Engineer: The target is the microcin J25-processing protein McjB C-terminal domain-containing protein from Streptomyces: MAGPAPLLTGARLTFRERCAARAAVAVARVLTALPPHRLCRLLERIRRGARSATAPEALRARHAVVTVSPHCAGDGCLPRSLATALLCRARGHWPQWCTGVRTAPFRTHAWVAVDGRPVGEPSDTAFYHRVLSVP

The starting binder is a nanobody: QLQLVESGGGLVQPGGSLRLSCEASGFIIEYIVVYWYRQAPGKQRELVAFITDGGDTNYADSVKGRFTISRDNAKNTVYLQMNSLRPEDTAIYYCVTNDVLDPDARLYWGKGTPVTVSS

The two are predicted to dock like this:
């Protein structure tokens, strides 16, 4: 069972918010095809000039992404994390985009963080050693 | 495509030293995690050490203080310096990585380099 999904406002997404989130998901899916070095370089370029996101801003973006995309709501952590960061960027801010590995058992994960803390993630995210990041 | 080639294994006396190398091709060492695993005869593979893209290192308790993992980004190579070798370090040593973006978390294994610590 997934961890709790905090509700920031209790409000439903507007049409514009849904469209923006769907666009971010579409772009994120394309970006998942890139090798790690190209993806990181591209995200660094996209991030350029953005202010740091706050935790509520990152959570709001994540909520929008999982609302419009069943894959991102489920097992699609990489496109979820990318779409969340892209949506934040469209709103003028950038969260820390992160990936990580754990070794017992061996798994990979991707998320966004603010001030080093994962946003909207289960508590077991703390078991991952961070690998790629674009702060 | 993706390839890891280990070298530097051999026969060494207890207390001796060896330096293993892992040369990567098909990816850039600065963007991956590189692991050293070993497998002794009749035993399961065990994690020995790893180095992250940021240069953070991690070691199994059995090798702390004796083994050092490092990398040379210009040569796209990771090293395992093994000092104060013991007979129980005898194993085939494997260089391993994964594509952190691969949802299946697929591991890429080198062919292995044998290390024998014996008098």
């Amino acid at each position: 069972m997934a961890g709790p999904a905090p509700l920031l406002t209790g409000a439903r997404l507007t049409f514009r918010e849904r469209c923006a989130a769907r666009a971010a998901v579409a772009v994120a899916r394309v970006l998942t095809a890139l090798p790690p070095h190209r993806l990181c370089r591209l995200l660094e370029r996209i991030r350029r000039g953005a202010r740091s996101a706050t935790a509520p801003e990152a959570l709001r973006a994540r909520h929008a992404v999982v609302t419009v995309s069943p894959h991102c709501a489920g097992d699609g952590c990489l496109p979820r994390s990318l779409a969340t960061a892209l949506l934040c960027r469209a709103r003028g801010h950038w969260p820390q985009w992160c990936t990580g590995v754990r070794t017992a058992p061996f798994r990979t994960h991707a998320w966004v963080a603010v001030d080093g803390r994962p946003v909207g993630e289960p508590s077991d995210t703390a078991f991952y050693h961070r690998v790629l990041s674009v702060p | 495509q993706l390839q890891l080639v280990e070298s530097g294994g051999g026969l060494v006396q207890p207390g001796g030293s060896l330096r293993l190398s892992c040369e990567a091709s098909g990816f850039i060492i600065e963007y991956i995690v590189v692991y050293w695993y070993r497998q002794a005869p009749g035993k399961q593979r065990e994690l020995v050490a790893f180095i992250t893209d940021g240069g953070d290192t991690n070691y199994a308790d059995s090798v702390k203080g004796r083994f050092t993992i490092s990398r040379d980004n210009a040569k796209n190579t990771v090293y395992l310096q093994m000092n104060s070798l013991r007979p129980e370090d005898t194993a085939i040593y494997y260089c391993v990585t994964n594509d952190v973006l691969d949802p299946d978390a697929r591991l890429y294994w080198g062919k292995g380099t044998p290390v024998t610590v014996s008098s």

Where does it sit?

Analyst: In the model, it spans a helical patch of the target around P36, H37 and L39, strands carrying W97 and H129 through L132, and a loop bearing T103 and F106. Numbering is sequential along each chain, with no antibody scheme. All structures are computed, and each binding change reflects a prediction model's assessment of the interface rather than a measurement.

Engineer: Binder Y31, in CDR1, lies against target P36, H37, C40 and L132. What does Y31Q do?

Analyst: Predicted affinity decreases, so tyrosine stays. The variant has no reliable pose, but glutamine probably cannot replace the ring's broad contact surface.

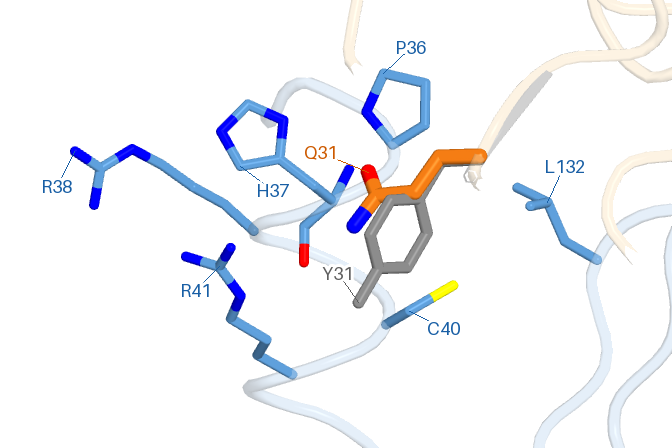
Y31Q overlaid on the earlier pose, with the old side chain gray, the new one orange, and target P36, H37, C40 and L132 blue. These views use one predicted model apiece and draw its polar contacts as dashes; the text goes by what most predictions agree on, which may be fewer bonds.

Engineer: In CDR3, L107 rests on target F106. How does L107R fare?

Analyst: It brings a predicted gain and becomes the best design so far. Arginine still meets F106, and may suit it by laying its flat, charged end against the aromatic ring.

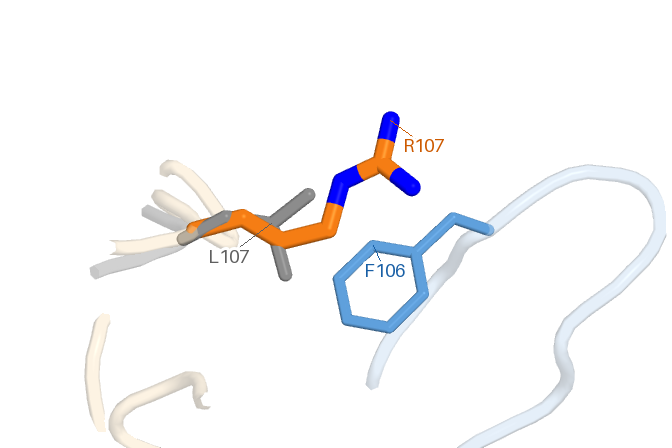
L107R beside target F106.

Engineer: N58, in CDR2, only grazes target H129. What about N58E?

Analyst: The predicted loss is large, and N58 stays. The model cannot place this variant confidently. Extra length or negative charge may be unwelcome, though so light a contact explains little.

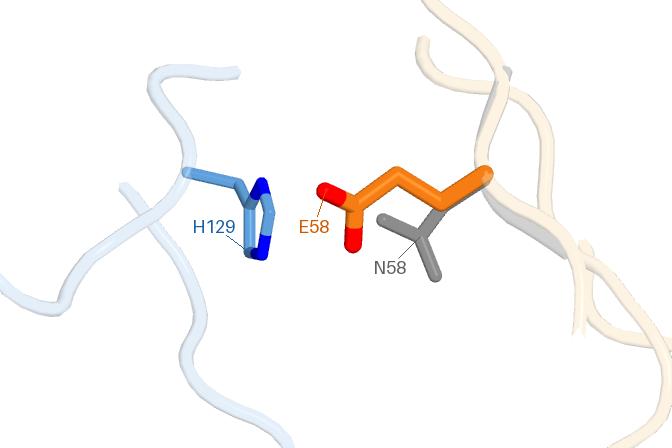
N58E overlaid on the earlier pose, near target H129.

Engineer: D99, in CDR3, just brushes target P36. What happens with D99Y?

Analyst: It underperforms badly in silico and is dropped. No dependable pose emerges, perhaps because there is too little room for a bulky ring.

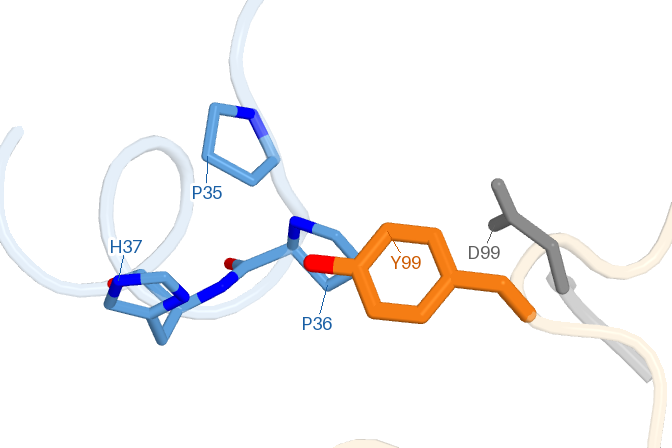
D99Y overlaid on the earlier pose, with target P35, P36 and H37.

Engineer: Back at binder Y31, which covers the helical patch and target L132, how does Y31N do?

Analyst: Predicted affinity decreases sharply, so Y31 remains. The pose is uncertain. Like glutamine, asparagine offers a polar amide where the target seems to favor a ring.

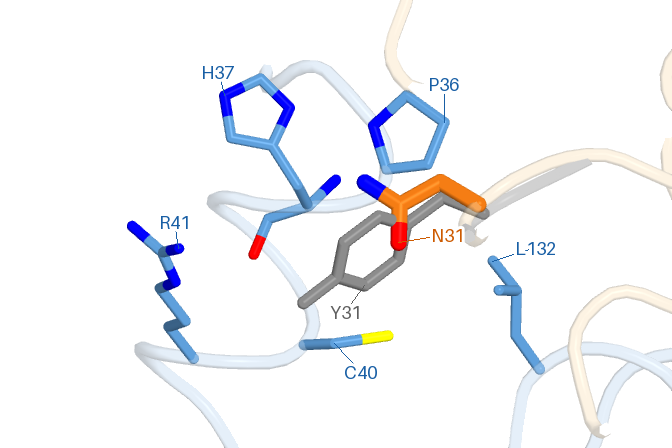
Y31N overlaid on the earlier pose, with target P36, H37, C40 and L132.

Engineer: And D99N, at the binder aspartate that skims target P36?

Analyst: That gives a large predicted gain, and it joins L107R in the best design so far. N99 settles against P36, while binder V100 adds contacts that include target G100, and binder L101 reaches target W97. Removing the charge at nearly the same size probably lets CDR3 sit closer to this largely nonpolar surface.

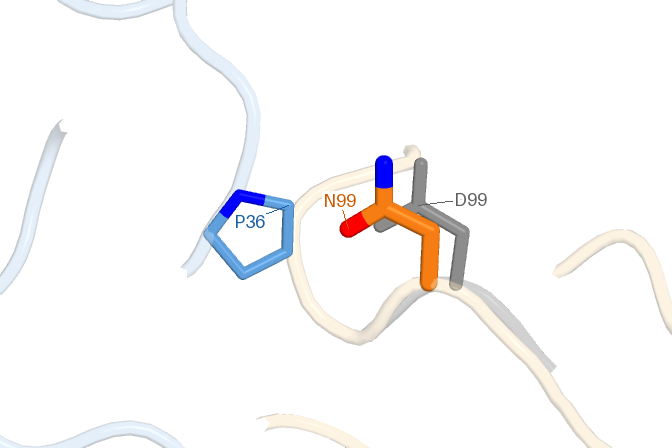
D99N beside target P36.

Engineer: L101, in CDR3, now nestles among target P36, L39, L78 and W97. What comes of L101E?

Analyst: A steep predicted loss, so leucine is retained. There is no trustworthy pose, but burying a carboxylate in that hydrophobic pocket would likely cost it its surrounding water with little in return.

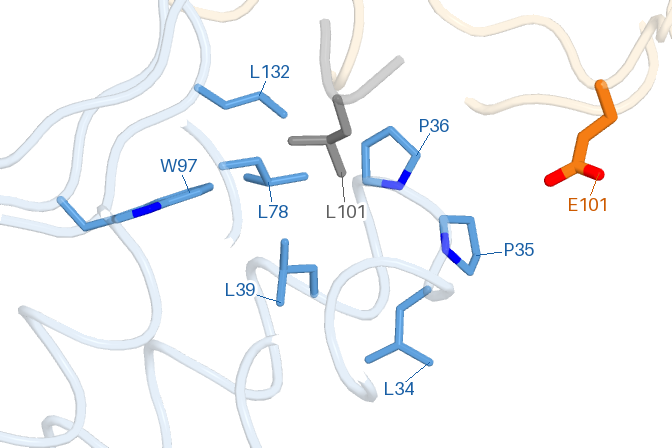
L101E overlaid on the earlier pose, among target P36, L39, L78 and W97.

Engineer: V33, in CDR1, touches target V131. What does V33P do?

Analyst: It outperforms the best design so far in silico and is carried forward. Proline keeps the V131 contact, and hydrogen bonds appear from binder T52 to the target's R130 backbone and from binder N58 to target H129. In exchange, binder D53 leaves target L132, binder V100 leaves target V101, and binder D102 loses a backbone hydrogen bond to target T108. Proline's rigidity may favor a seating that suits CDR2.

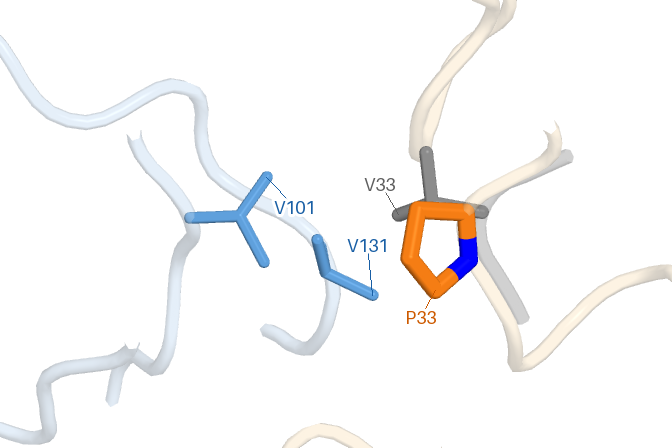
V33P with target V101 and V131.

Engineer: F50, in CDR2, contacts target T103 and H129. How about F50L?

Analyst: Predicted affinity is essentially unchanged, and F50 stays. Leucine keeps H129 but not T103, while binder N58 adds packing against H129. A smaller hydrophobic side chain appears sufficient.

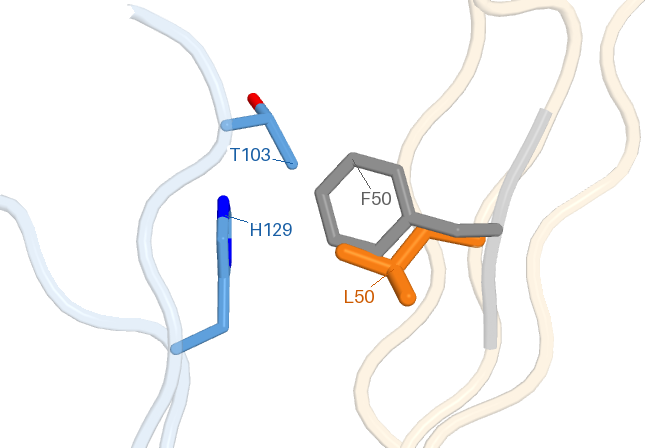
F50L with target T103 and H129.

Engineer: Binder P33 sits against target V131. What follows from P33S?

Analyst: It falls far behind in silico, so proline remains. The model finds no convincing pose. Valine and proline both offer V131 a nonpolar surface, which small, polar serine presumably cannot match.

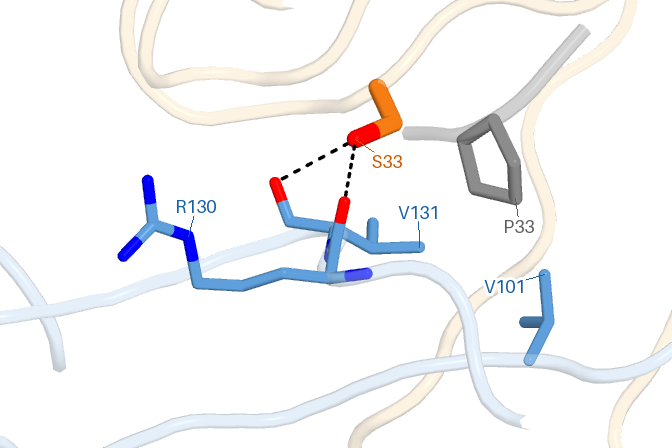
P33S with target V101, R130 and V131.

Engineer: I28, in CDR1, leans on target H37. What about I28Y?

Analyst: Predicted affinity holds about level, and the substitution is not kept. Tyrosine also meets H37, and binder F27 picks up target P36. The position seems to accept a ring without profiting from it.

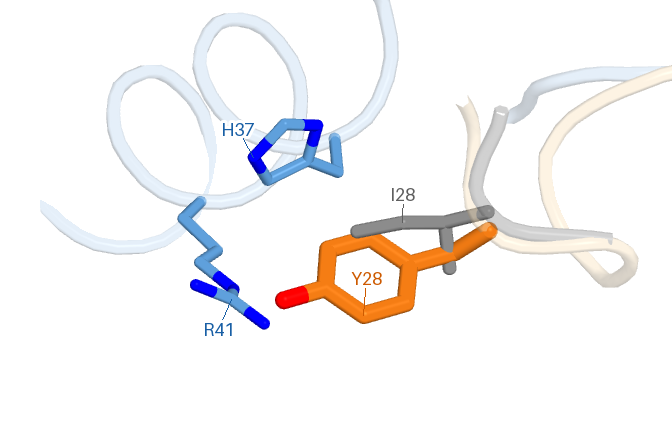
I28Y with target H37 and R41.

Engineer: N98, in CDR3, lies against target F106. How does N98G fare?

Analyst: Predicted affinity decreases greatly, so N98 stays. The variant cannot be placed reliably. Glycine removes the side chain that meets F106 and may also loosen the loop.

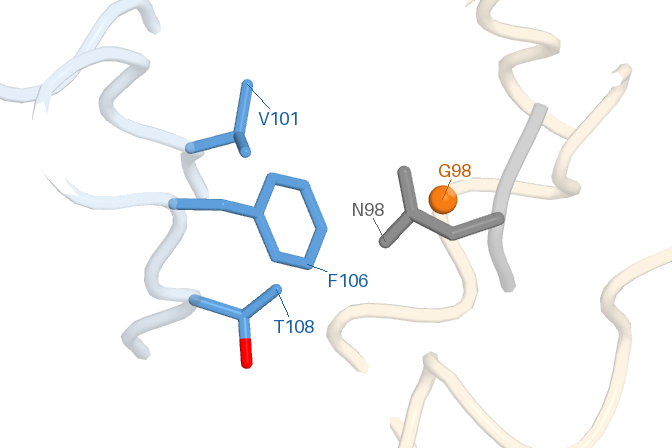
N98G with target V101, F106 and T108.

Engineer: And N98M, at that same contact with target F106?

Analyst: It too is set aside with a large predicted loss. Methionine touches target V101 and F106, and contacts form elsewhere, including binder Y37 with F106. However, binder F50 loses target T103, and binder T52 loses both target V131 and its hydrogen bond to the R130 backbone. The longer side chain may shift the binder at CDR2's expense.

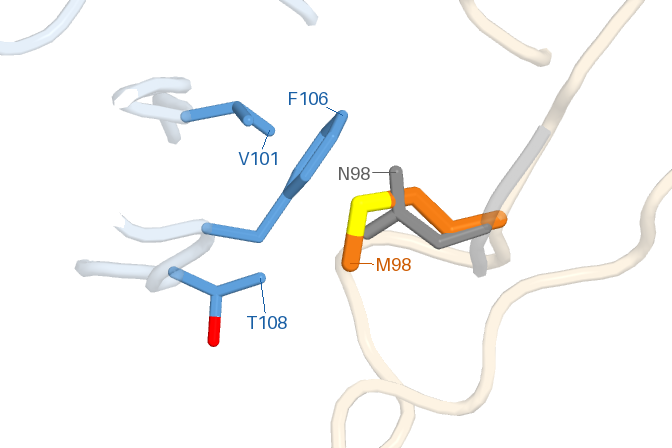
N98M with target V101, F106 and T108.

Engineer: Binder Y31 still covers target P36, H37, C40 and L132. What does Y31F do?

Analyst: The two are about even in silico, and tyrosine stays. Phenylalanine makes the same contacts. Alongside the amide variants, this suggests that the ring matters and the hydroxyl is dispensable.

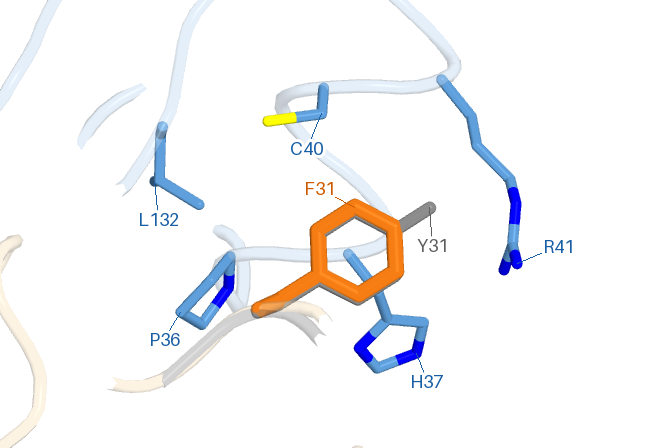
Y31F with target P36, H37, C40 and L132.

Engineer: Binder R107 rests on target F106. What happens with R107Y?

Analyst: It underperforms in silico, so arginine is retained. Tyrosine scarcely reaches F106, and binder N98 loses that contact. Binder Y35 also leaves target T103, and binder N58 loses its hydrogen bond to target H129. A rigid ring may fit against F106 less readily than leucine or arginine does.

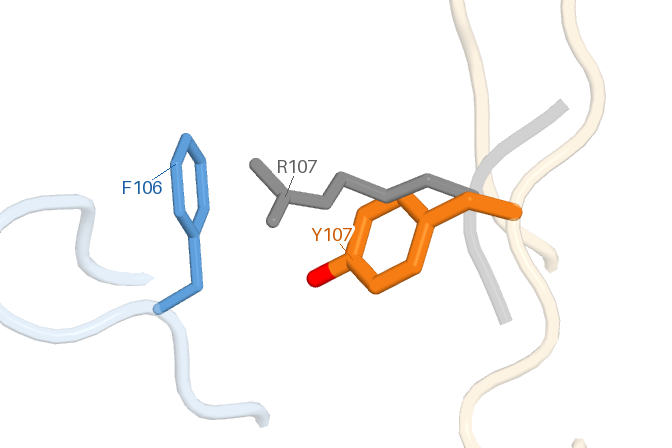
R107Y beside target F106.

Engineer: Which design comes out best overall?

Analyst: The one combining V33P, D99N and L107R. It far outperforms the start in silico, and its interface is confidently predicted. Its sequence is: QLQLVESGGGLVQPGGSLRLSCEASGFIIEYIPVYWYRQAPGKQRELVAFITDGGDTNYADSVKGRFTISRDNAKNTVYLQMNSLRPEDTAIYYCVTNNVLDPDARRYWGKGTPVTVSS

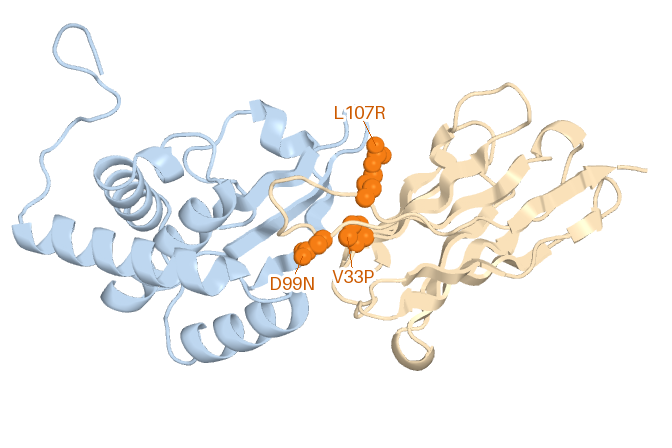
The whole final complex, with the target pale blue, the binder pale orange, and the V33P, D99N and L107R side chains as orange spheres.

Engineer: So what does this target want from a binder?

Analyst: Over the target's helical patch, the predictions favor an aromatic ring at binder position 31, a small neutral amide at 99, and leucine at 101 in the hydrophobic pocket. Around target F106, they favor asparagine at binder position 98 and arginine at 107. Along the target strand from H129 to V131, they favor proline at binder position 33, with binder T52 and N58 supplying hydrogen bonds. Binder positions 28 and 50 each tolerate the other large side chain tried.

The binder substitutions they disfavor are amides at 31, serine at 33, glutamate at 58 or 101, glycine or methionine at 98, and tyrosine at 99 or 107. Aspartate at 99 also appears costly.